# Side-chain substitutions in a minibinder against an alphaproteobacterial DNA-binding protein

A loop tyrosine, offering both an aromatic face and a hydroxyl group, marked the binding site on the target, a DNA-binding protein from Alphaproteobacteria. The binder was an 80-residue miniprotein. All structures, and all gains, losses and ties reported here, were computed rather than measured.

Target sequence: MNDFSQIPPVYAGIFTADKPPSLIGGQCTSCGAHHFPKPDICPDCLSEVRGADFGQSATIYSVTTVRTRAPLGLPSPYSVALVDLEDVPCRIFALMDPEQAGSFSIGQRVSLHVAPIGVNNEQKACLRPYFSADK

Starting binder sequence: GKMSAREKVKKYLEKFIDKLEKSKSKYAKLLAPIFKEMLDYINTHDVSEKNAKKIAKEAFKMYQSFFIFFFSGDDDDDDQ

Backbone model:
């Protein structure tokens, strides 16, 4: 069992430490729109936004592989994607599993993982969420 | 009670500014003045509901850009 309890998240409040982990976004209490990351007010109608579990499953809408020098200790090459979440109607920008960089395809199903990758702005280890193709 | 659209947007801009000022990110330092100008505009003008929604959307897009810096890794060091 990997114990990441001493490693802070790269950004607080956007994923859970559960197994499986979940993304945490926001749902507007008035119009029901889903937003990630969670805004303080709904950009569509200005109503209050509550935290909501956005799940762990997604489908790749677009993907690209960056082969130049990576910031924040991220591996090079790495892939980034726009993914459509399966549990809520929300498209997000996400880091893809660096060990799978260059192997992703549009339409591929992927799942959320959380692990230490790179460093935060204080140059310290941090937990980052990313999506992997399982199997 | 009811909060006006102007008051809602002001409150959330103040929270964004607080988060950006506490961050050591180079990108956060570029965003903080922009959010402060938005707040100053709201404090000195009679902002309609339509314009408050526009300001909220622009602030959210800028917040997402800050977030992308932490995930995408596409930001080249401008000091290079």
């Amino acid at each position: 069992m990997n114990d990441f309890s001493q490693i802070p998240p790269v950004y607080a409040g956007i994923f859970t430490a559960d197994k499986p982990p979940s993304l945490i976004g926001g749902q507007c209490t008035s119009c029901g729109a889903h937003h990630f990351p969670k805004p303080d007010i709904c950009p569509d109608c200005l109503s209050e936004v509550r935290g909501a579990d956005f799940g762990q499953s997604a489908t790749i809408y677009s993907v690209t592989t960056v082969r130049t020098r990576a910031p924040l200790g991220l591996p090079s090459p790495y892939s980034v994607a726009l993914v459509d979440l399966e549990d809520v109607p929300c498209r997000i920008f996400a880091l893809m599993d660096p060990e799978q960089a260059g192997s992703f395809s549009i339409g591929q199903r992927v799942s959320l993982h959380v692990a230490p990758i790179g460093v935060n702005n204080e140059q310290k280890a941090c937990l980052r969420p990313y999506f992997s193709a399982d199997k | 009670g009811k909060m006006s659209a102007r008051e809602k947007v002001k409150k959330y801009l103040e929270k964004f500014i607080d988060k950006l000022e506490k961050s050591k990110s180079k990108y956060a330092k570029l965003l903080a003045p922009i959010f402060k100008e938005m707040l100053d505009y709201i404090n000195t003008h009679d902002v309609s509901e339509k314009n408050a929604k526009k300001i909220a959307k622009e602030a959210f897009k800028m917040y997402q850009s800050f977030f992308i810096f932490f995930f995408s890794g596409d930001d080249d060091d401008d000091d290079q």

That tyrosine, Tyr11, lay with target Ile14, Phe36 and Pro37 against binder helix 3, which also reached target Pro43, Phe93 and Pro129. Binder helix 1 met target Asp40 and Ile41. Each variant was compared with the template, meaning the best design up to that point.

## K19L/K53Y/F60L

K19L/K53Y/F60L was computed to be negative for binding relative to the starting design. Binder Lys19 had grazed target Tyr11, while in helix 3 Lys53 had rested against target Cys45 and Leu46, and Phe60 against target Pro39 and Pro43. The variant could not be placed reliably, and no single substitution could be blamed.

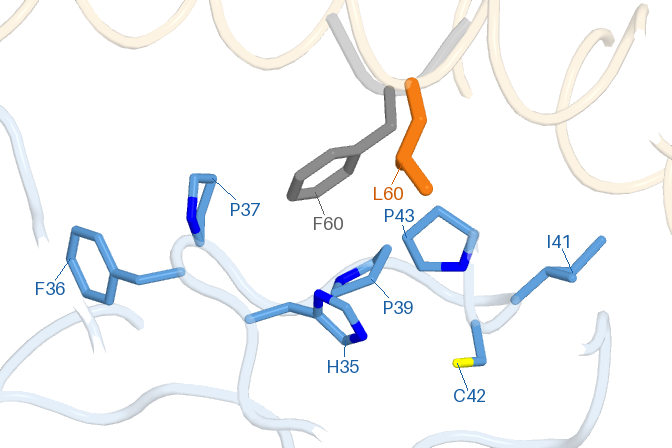
F60L beside target Pro39 and Pro43, with the old side chain in gray, the new one in orange and target residues in blue. Dashes in these pictures mark polar contacts in a single prediction; the text counts only contacts that most of the models share.

## F67V/I68A

Predicted binding under F67V/I68A was impaired. In helix 3, binder Phe67 had covered target Tyr11, Ile14, Phe36 and Pro37, and binder Ile68 had met target Phe93. Shrinking both neighbors at once may have removed too much nonpolar surface, although no dependable binding mode emerged to show this.

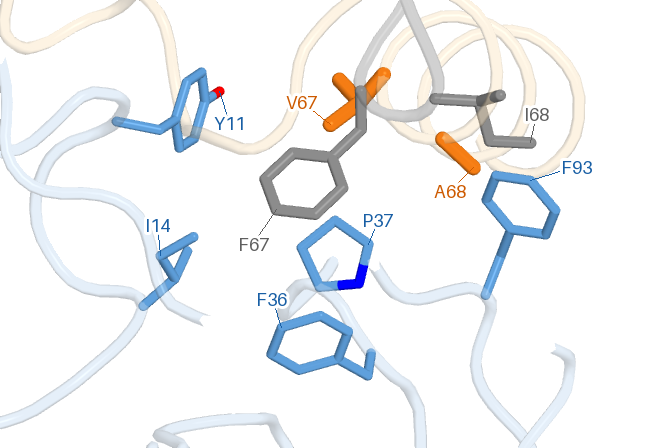
F67V/I68A laid onto the earlier pose, with target Tyr11, Ile14, Phe36, Pro37 and Phe93.

## Y12K

With Y12K, the modelled affinity was lowered. Binder Tyr12, in helix 1, had lain against target Asp40 and Ile41. Lysine might in principle pair with the aspartate, but the variant's position was uncertain, suggesting that the broad ring mattered more than a complementary charge.

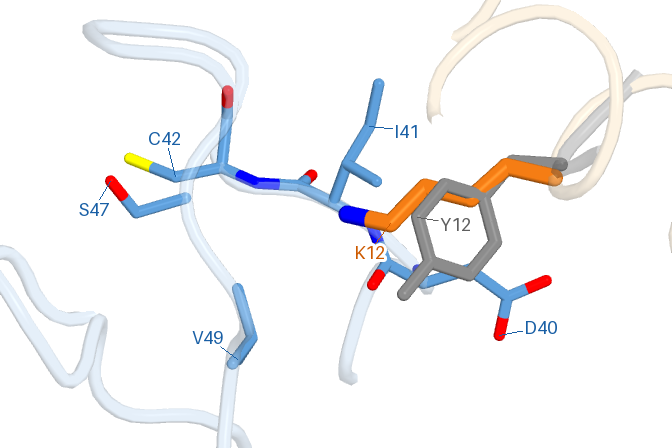
Y12K laid onto the earlier pose, near target Asp40 and Ile41.

## K8M/K24E

In the K8M/K24E variant, predicted recognition of the target was poorer than in the template. Binder Lys8 in helix 1 had only brushed target Ile41, Leu46 and Ser47, as had the loop residue Lys24 with target Asn121 and Glu122. No trustworthy complex was obtained, and such marginal contacts did not explain the loss.

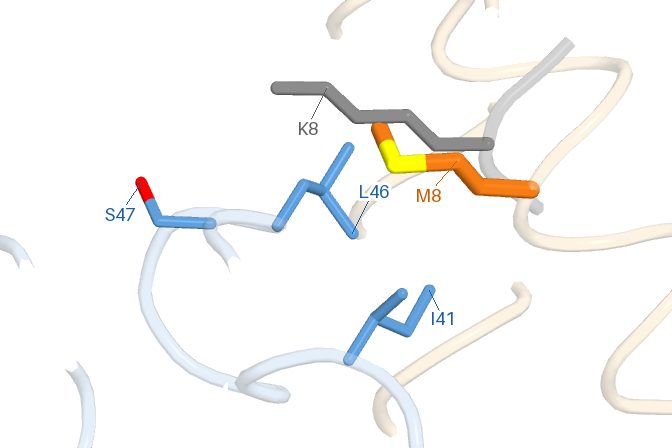
K8M near target Ile41, Leu46 and Ser47.

## I68A

As a result of I68A, computed affinity increased. Binder residue 68 contacted target Phe93 both as isoleucine and as alanine, so the contacts gave no clear reason. A methyl group, which also suits a helix better, may have let helix 3 sit more comfortably against the ring. I68A entered the template, and the earlier F67V/I68A loss now pointed to Val67 or to the pairing.

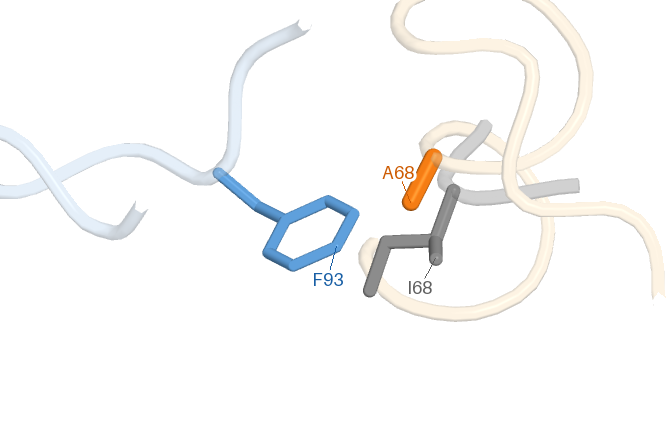
I68A beside target Phe93.

## F60L/F69Y

Turning to F60L/F69Y, the pair was predicted to hurt binding severely. Binder Phe60 had spanned target His35, Pro39 and Pro43, whereas binder Phe69 had scarcely reached target Leu72. The variant lacked a reliable placement. Aromatic rings stack well on prolines, making Leu60 a plausible but unisolated cause.

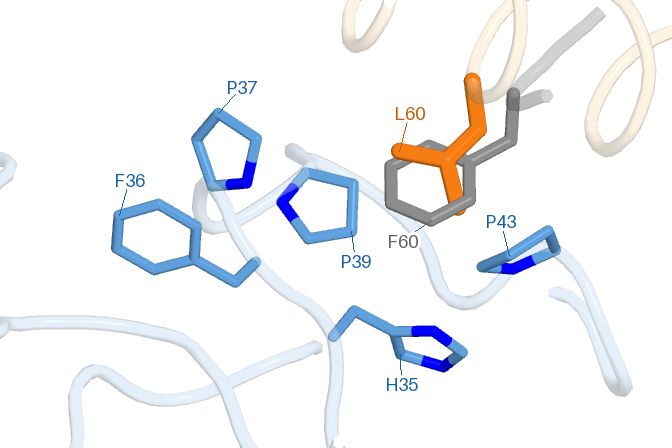
F60L with target His35, Pro39 and Pro43.

## V9E

V9E was computed to be strongly negative for binding. Binder Val9, in helix 1, had made a hydrophobic contact with target Leu46. The glutamate variant found no convincing position, probably because a carboxylate is costly to shield from water against a leucine.

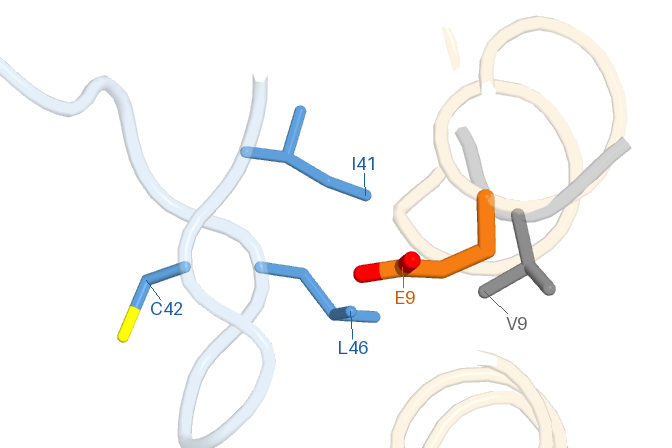
V9E laid onto the earlier pose, near target Ile41, Cys42 and Leu46.

## K15E/K53Y

Predicted binding under K15E/K53Y was greatly impaired. Binder Lys15, in helix 1, had formed a salt bridge with target Asp40, and binder Lys53 had lain along target Cys45 and Leu46. The complex was poorly defined. Glu15 would be expected to repel Asp40, but Tyr53, present in an earlier losing variant, may also have contributed.

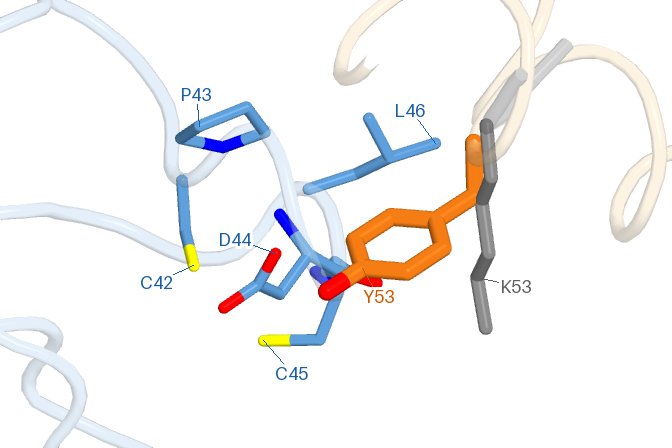
K53Y laid onto the earlier pose, near target Cys45 and Leu46.

## K15S/F70Y

With K15S/F70Y, the modelled affinity was raised. Binder Ser15 replaced the salt bridge to target Asp40 with a hydrogen bond, so a positive charge appeared dispensable there. In helix 3, Tyr70 kept the contact of Phe70 with target Tyr11, gave up that with target Asn121, and hydrogen-bonded through its backbone to target Arg128. Neither substitution could be credited separately, and both were carried forward.

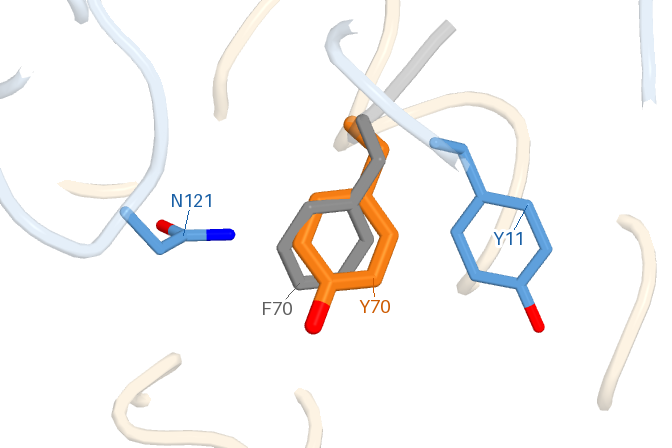
F70Y with target Tyr11 and Asn121.

## F60H/F67V/Y70N

In the F60H/F67V/Y70N variant, predicted recognition was about equal to that of the template, which was retained. Binder His60 kept target Pro39 and Pro43 but not His35, and binder Val67 kept target Tyr11 and Pro37 but not Ile14 or Phe36. Binder Asn70 left target Tyr11, preserved the backbone bond to Arg128 and added a hydrogen bond to Asn121. Gains and losses may have cancelled, including a new contact between binder Phe66 and target Tyr11 and a lost salt bridge between binder Lys57 and target Asp44.

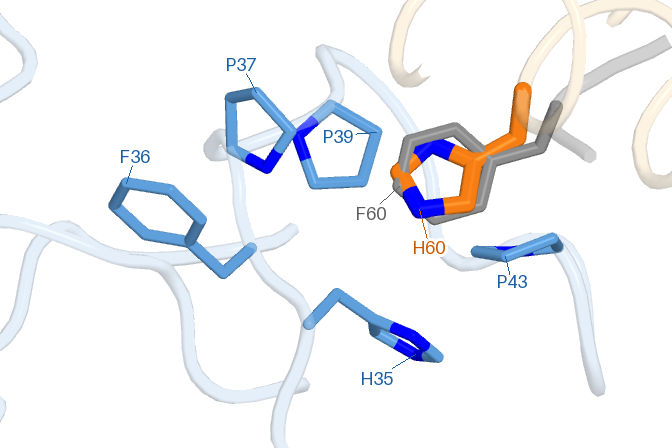
F60H with target His35, Pro39 and Pro43.

## F67W

As a result of F67W, computed affinity decreased. Binder Trp67 still met target Tyr11, Ile14 and Pro37, but no longer Phe36, and the salt bridge from binder Lys57 to target Asp44 disappeared. The indole was probably too large to settle where the phenyl ring had been.

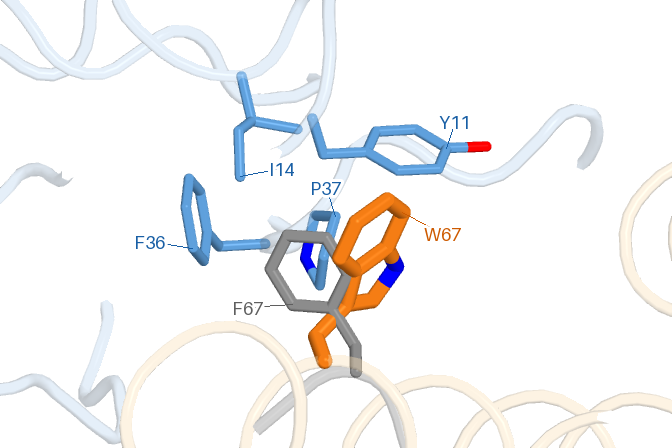
F67W among target Tyr11, Ile14, Phe36 and Pro37.

## K8L/Y12V/G73I

K8L/Y12V/G73I was predicted to hurt binding badly. Binder Lys8 had touched target Leu46 and hydrogen-bonded to its backbone, binder Tyr12 had covered target Pro39, Asp40 and Ile41, and the loop residue Gly73 had skirted target Pro71, Leu72 and Leu74. No credible arrangement was found. Removal of the Tyr12 ring echoed Y12K, although the lost lysine bond or a bulkier loop could also have been responsible.

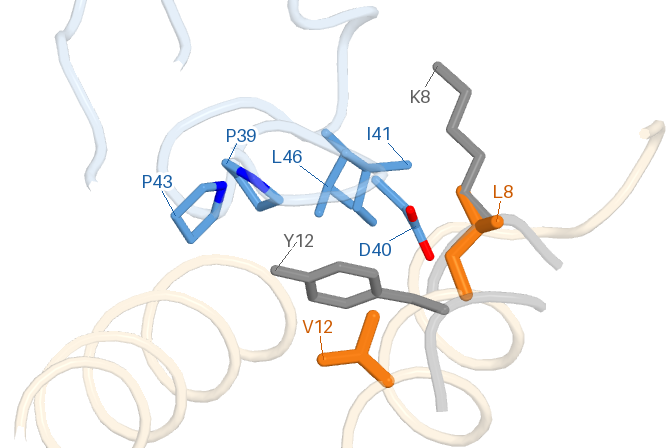
Y12V and K8L near target Pro39, Asp40, Ile41 and Leu46.

## Y63V/Y70N/F71I

Y63V/Y70N/F71I, all in helix 3, was computed to be strongly positive for binding. Binder Tyr63 had hydrogen-bonded to target Tyr11 and leaned on Pro37, whereas Val63 hardly reached either. Binder Asn70 kept the Tyr11 contact and added a hydrogen bond to target Asn121. Binder Phe71 had faced target Val10, Ile14, Phe36 and Pro129, but Ile71 met Phe93, Leu95 and Pro129. Both residues 70 and 71 retained backbone bonds to target Arg128.

Binder Ser25, Phe66 and Phe67 gained contacts with target Asn121, Tyr11 and Phe93, respectively. The Lys57 salt bridge to target Asp44 was lost, evidently without preventing improvement. Replacing three bulky rings may have let the helix seat better, but the credit belonged to the set, which was carried forward whole.

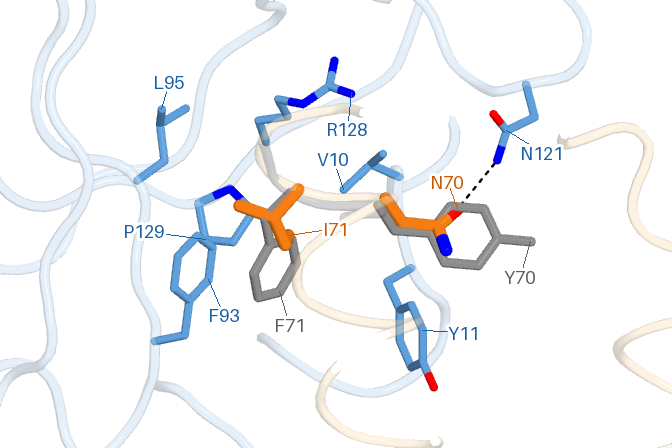
F71I and Y70N with target Tyr11, Phe93, Leu95, Asn121, Arg128 and Pro129.

## F60H

Predicted binding under F60H alone was essentially preserved. Binder His60 again lost target His35 while staying against Pro39 and Pro43, suggesting that a smaller flat ring sufficed for the prolines. The template kept Phe60.

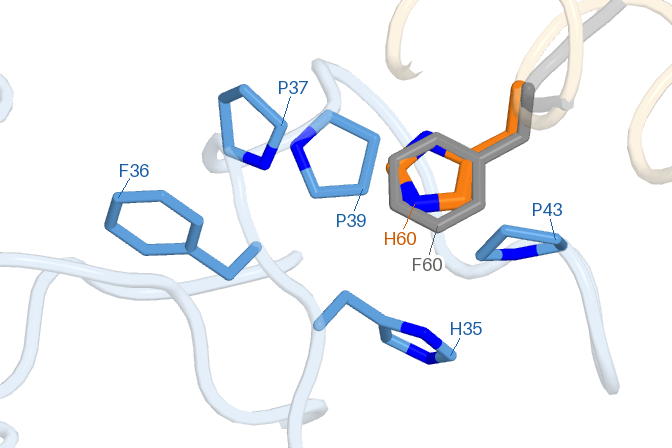
F60H beside target His35, Pro39 and Pro43.

## K8L/F60W

With K8L/F60W, the modelled affinity was lowered. Binder Leu8 touched target Leu46 as the lysine had. Binder Trp60 added target Phe36 and Pro37 to the partners of Phe60, but binder Lys57 lost contact with target Pro43. The larger ring may have nudged the helix away, although an effect of Leu8 was not excluded.

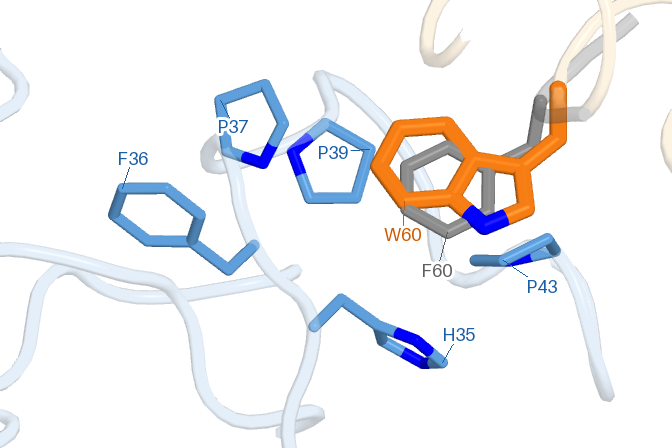
F60W with target His35, Phe36, Pro37, Pro39 and Pro43.

## F67V

In the F67V variant, predicted recognition roughly matched that of the template. Binder Val67 kept target Tyr11 and Pro37 but released Ile14, Phe36 and Phe93. Neighbors appeared to compensate: binder Ile71 moved from target Leu95 to Ile14, and binder Phe60 reached target Pro37. Given the earlier F67V/I68A loss, tolerance of valine probably depended on its surroundings. Phe67 was retained.

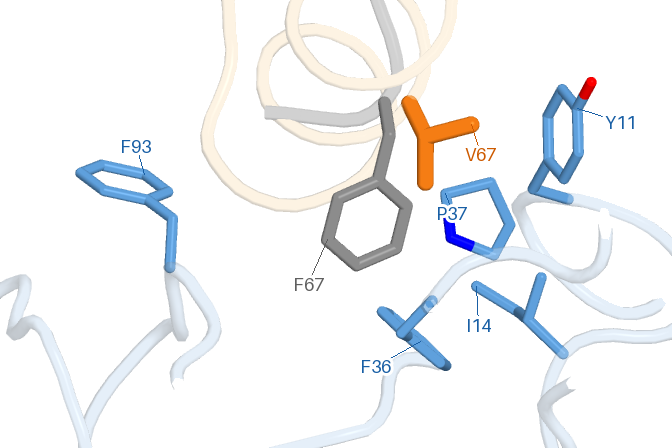
F67V among target Tyr11, Ile14, Phe36, Pro37 and Phe93.

## S25E/F60L

As a result of S25E/F60L, computed affinity decreased. Binder loop residue 25 still touched target Asn121, and binder Leu60 kept target His35, Pro39 and Pro43. Binder Val9 lost target Leu46, while binder Lys53 and Ala56 gained target Asp44 and Pro43. These shifts did not clearly explain the decline. Leucine may have fitted the prolines less well than a ring, or Glu25 may have been unwelcome near target Glu122.

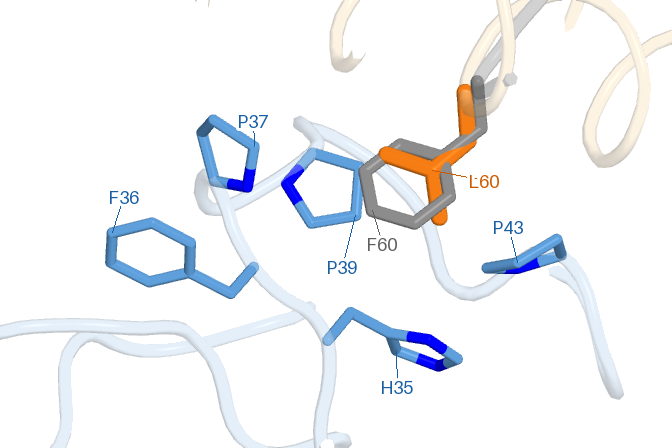
F60L beside target His35, Pro39 and Pro43.

## F66I/I71E

Turning to F66I/I71E, the pair was predicted to hurt binding greatly. Binder Ile66 made no persistent contact where Phe66 had met target Tyr11. Binder Glu71 kept only target Phe93, losing Leu95, Pro129 and the backbone bond to Arg128. Binder Asn70 gained a hydrogen bond to target Tyr11, but binder Ser15, Ser25 and Phe67 lost target Asp40, Asn121 and Phe93, respectively. A charge in a hydrophobic patch was a likely cause, though inseparable from the loss of Phe66.

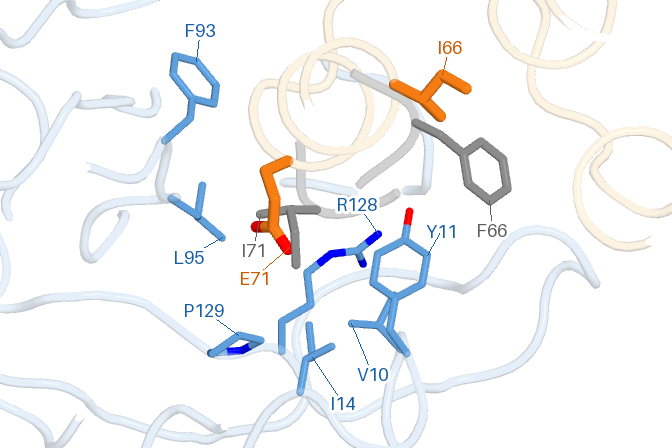
I71E and F66I with target Tyr11, Phe93, Leu95, Arg128 and Pro129.

## The resulting design

The best design was the Y63V/Y70N/F71I variant, which differed from the start by K15S/Y63V/I68A/F70N/F71I. It had a confidently modelled interface and was predicted to bind far better than the starting design.

Final binder sequence: GKMSAREKVKKYLESFIDKLEKSKSKYAKLLAPIFKEMLDYINTHDVSEKNAKKIAKEAFKMVQSFFAFNISGDDDDDDQ

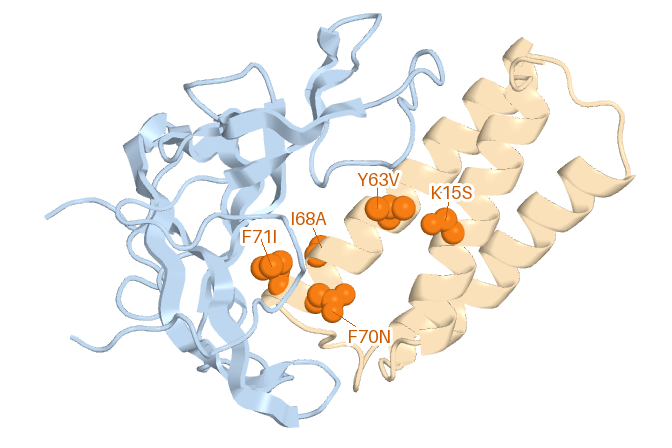
The whole final complex, with the target in pale blue, the binder in pale orange and side chains differing from the start as orange spheres.

## What the predictions favored at this site

The predictions favored a largely hydrophobic helix 3 with side chains of moderate size. Binder position 60 suited phenylalanine or histidine against target Pro39 and Pro43, while leucine and tryptophan appeared only in losing combinations. Position 67 suited phenylalanine, or valine in some backgrounds, against target Tyr11 and Pro37, and alanine was preferred to isoleucine at 68, facing target Phe93. The largest predicted gain combined Val63, Asn70 bonding to target Asn121, and Ile71 against target Phe93, Leu95 and Pro129. In that design, binder Phe66 met target Tyr11, binder Gln64 bonded to the backbone of target Phe36, and the backbone of binder residues 70 and 71 engaged target Arg128.

In helix 1, the predictions favored nonpolar Val9 against target Leu46, aromatic Tyr12 over target Asp40 and Ile41, and a hydrogen-bond donor such as serine at 15, facing Asp40. They argued against glutamate at binder position 9, lysine at 12 and tryptophan at 67. Less conclusively, because these came with other substitutions, they also disfavored glutamate at 15 or 71, tyrosine at 53 and replacement of Lys8.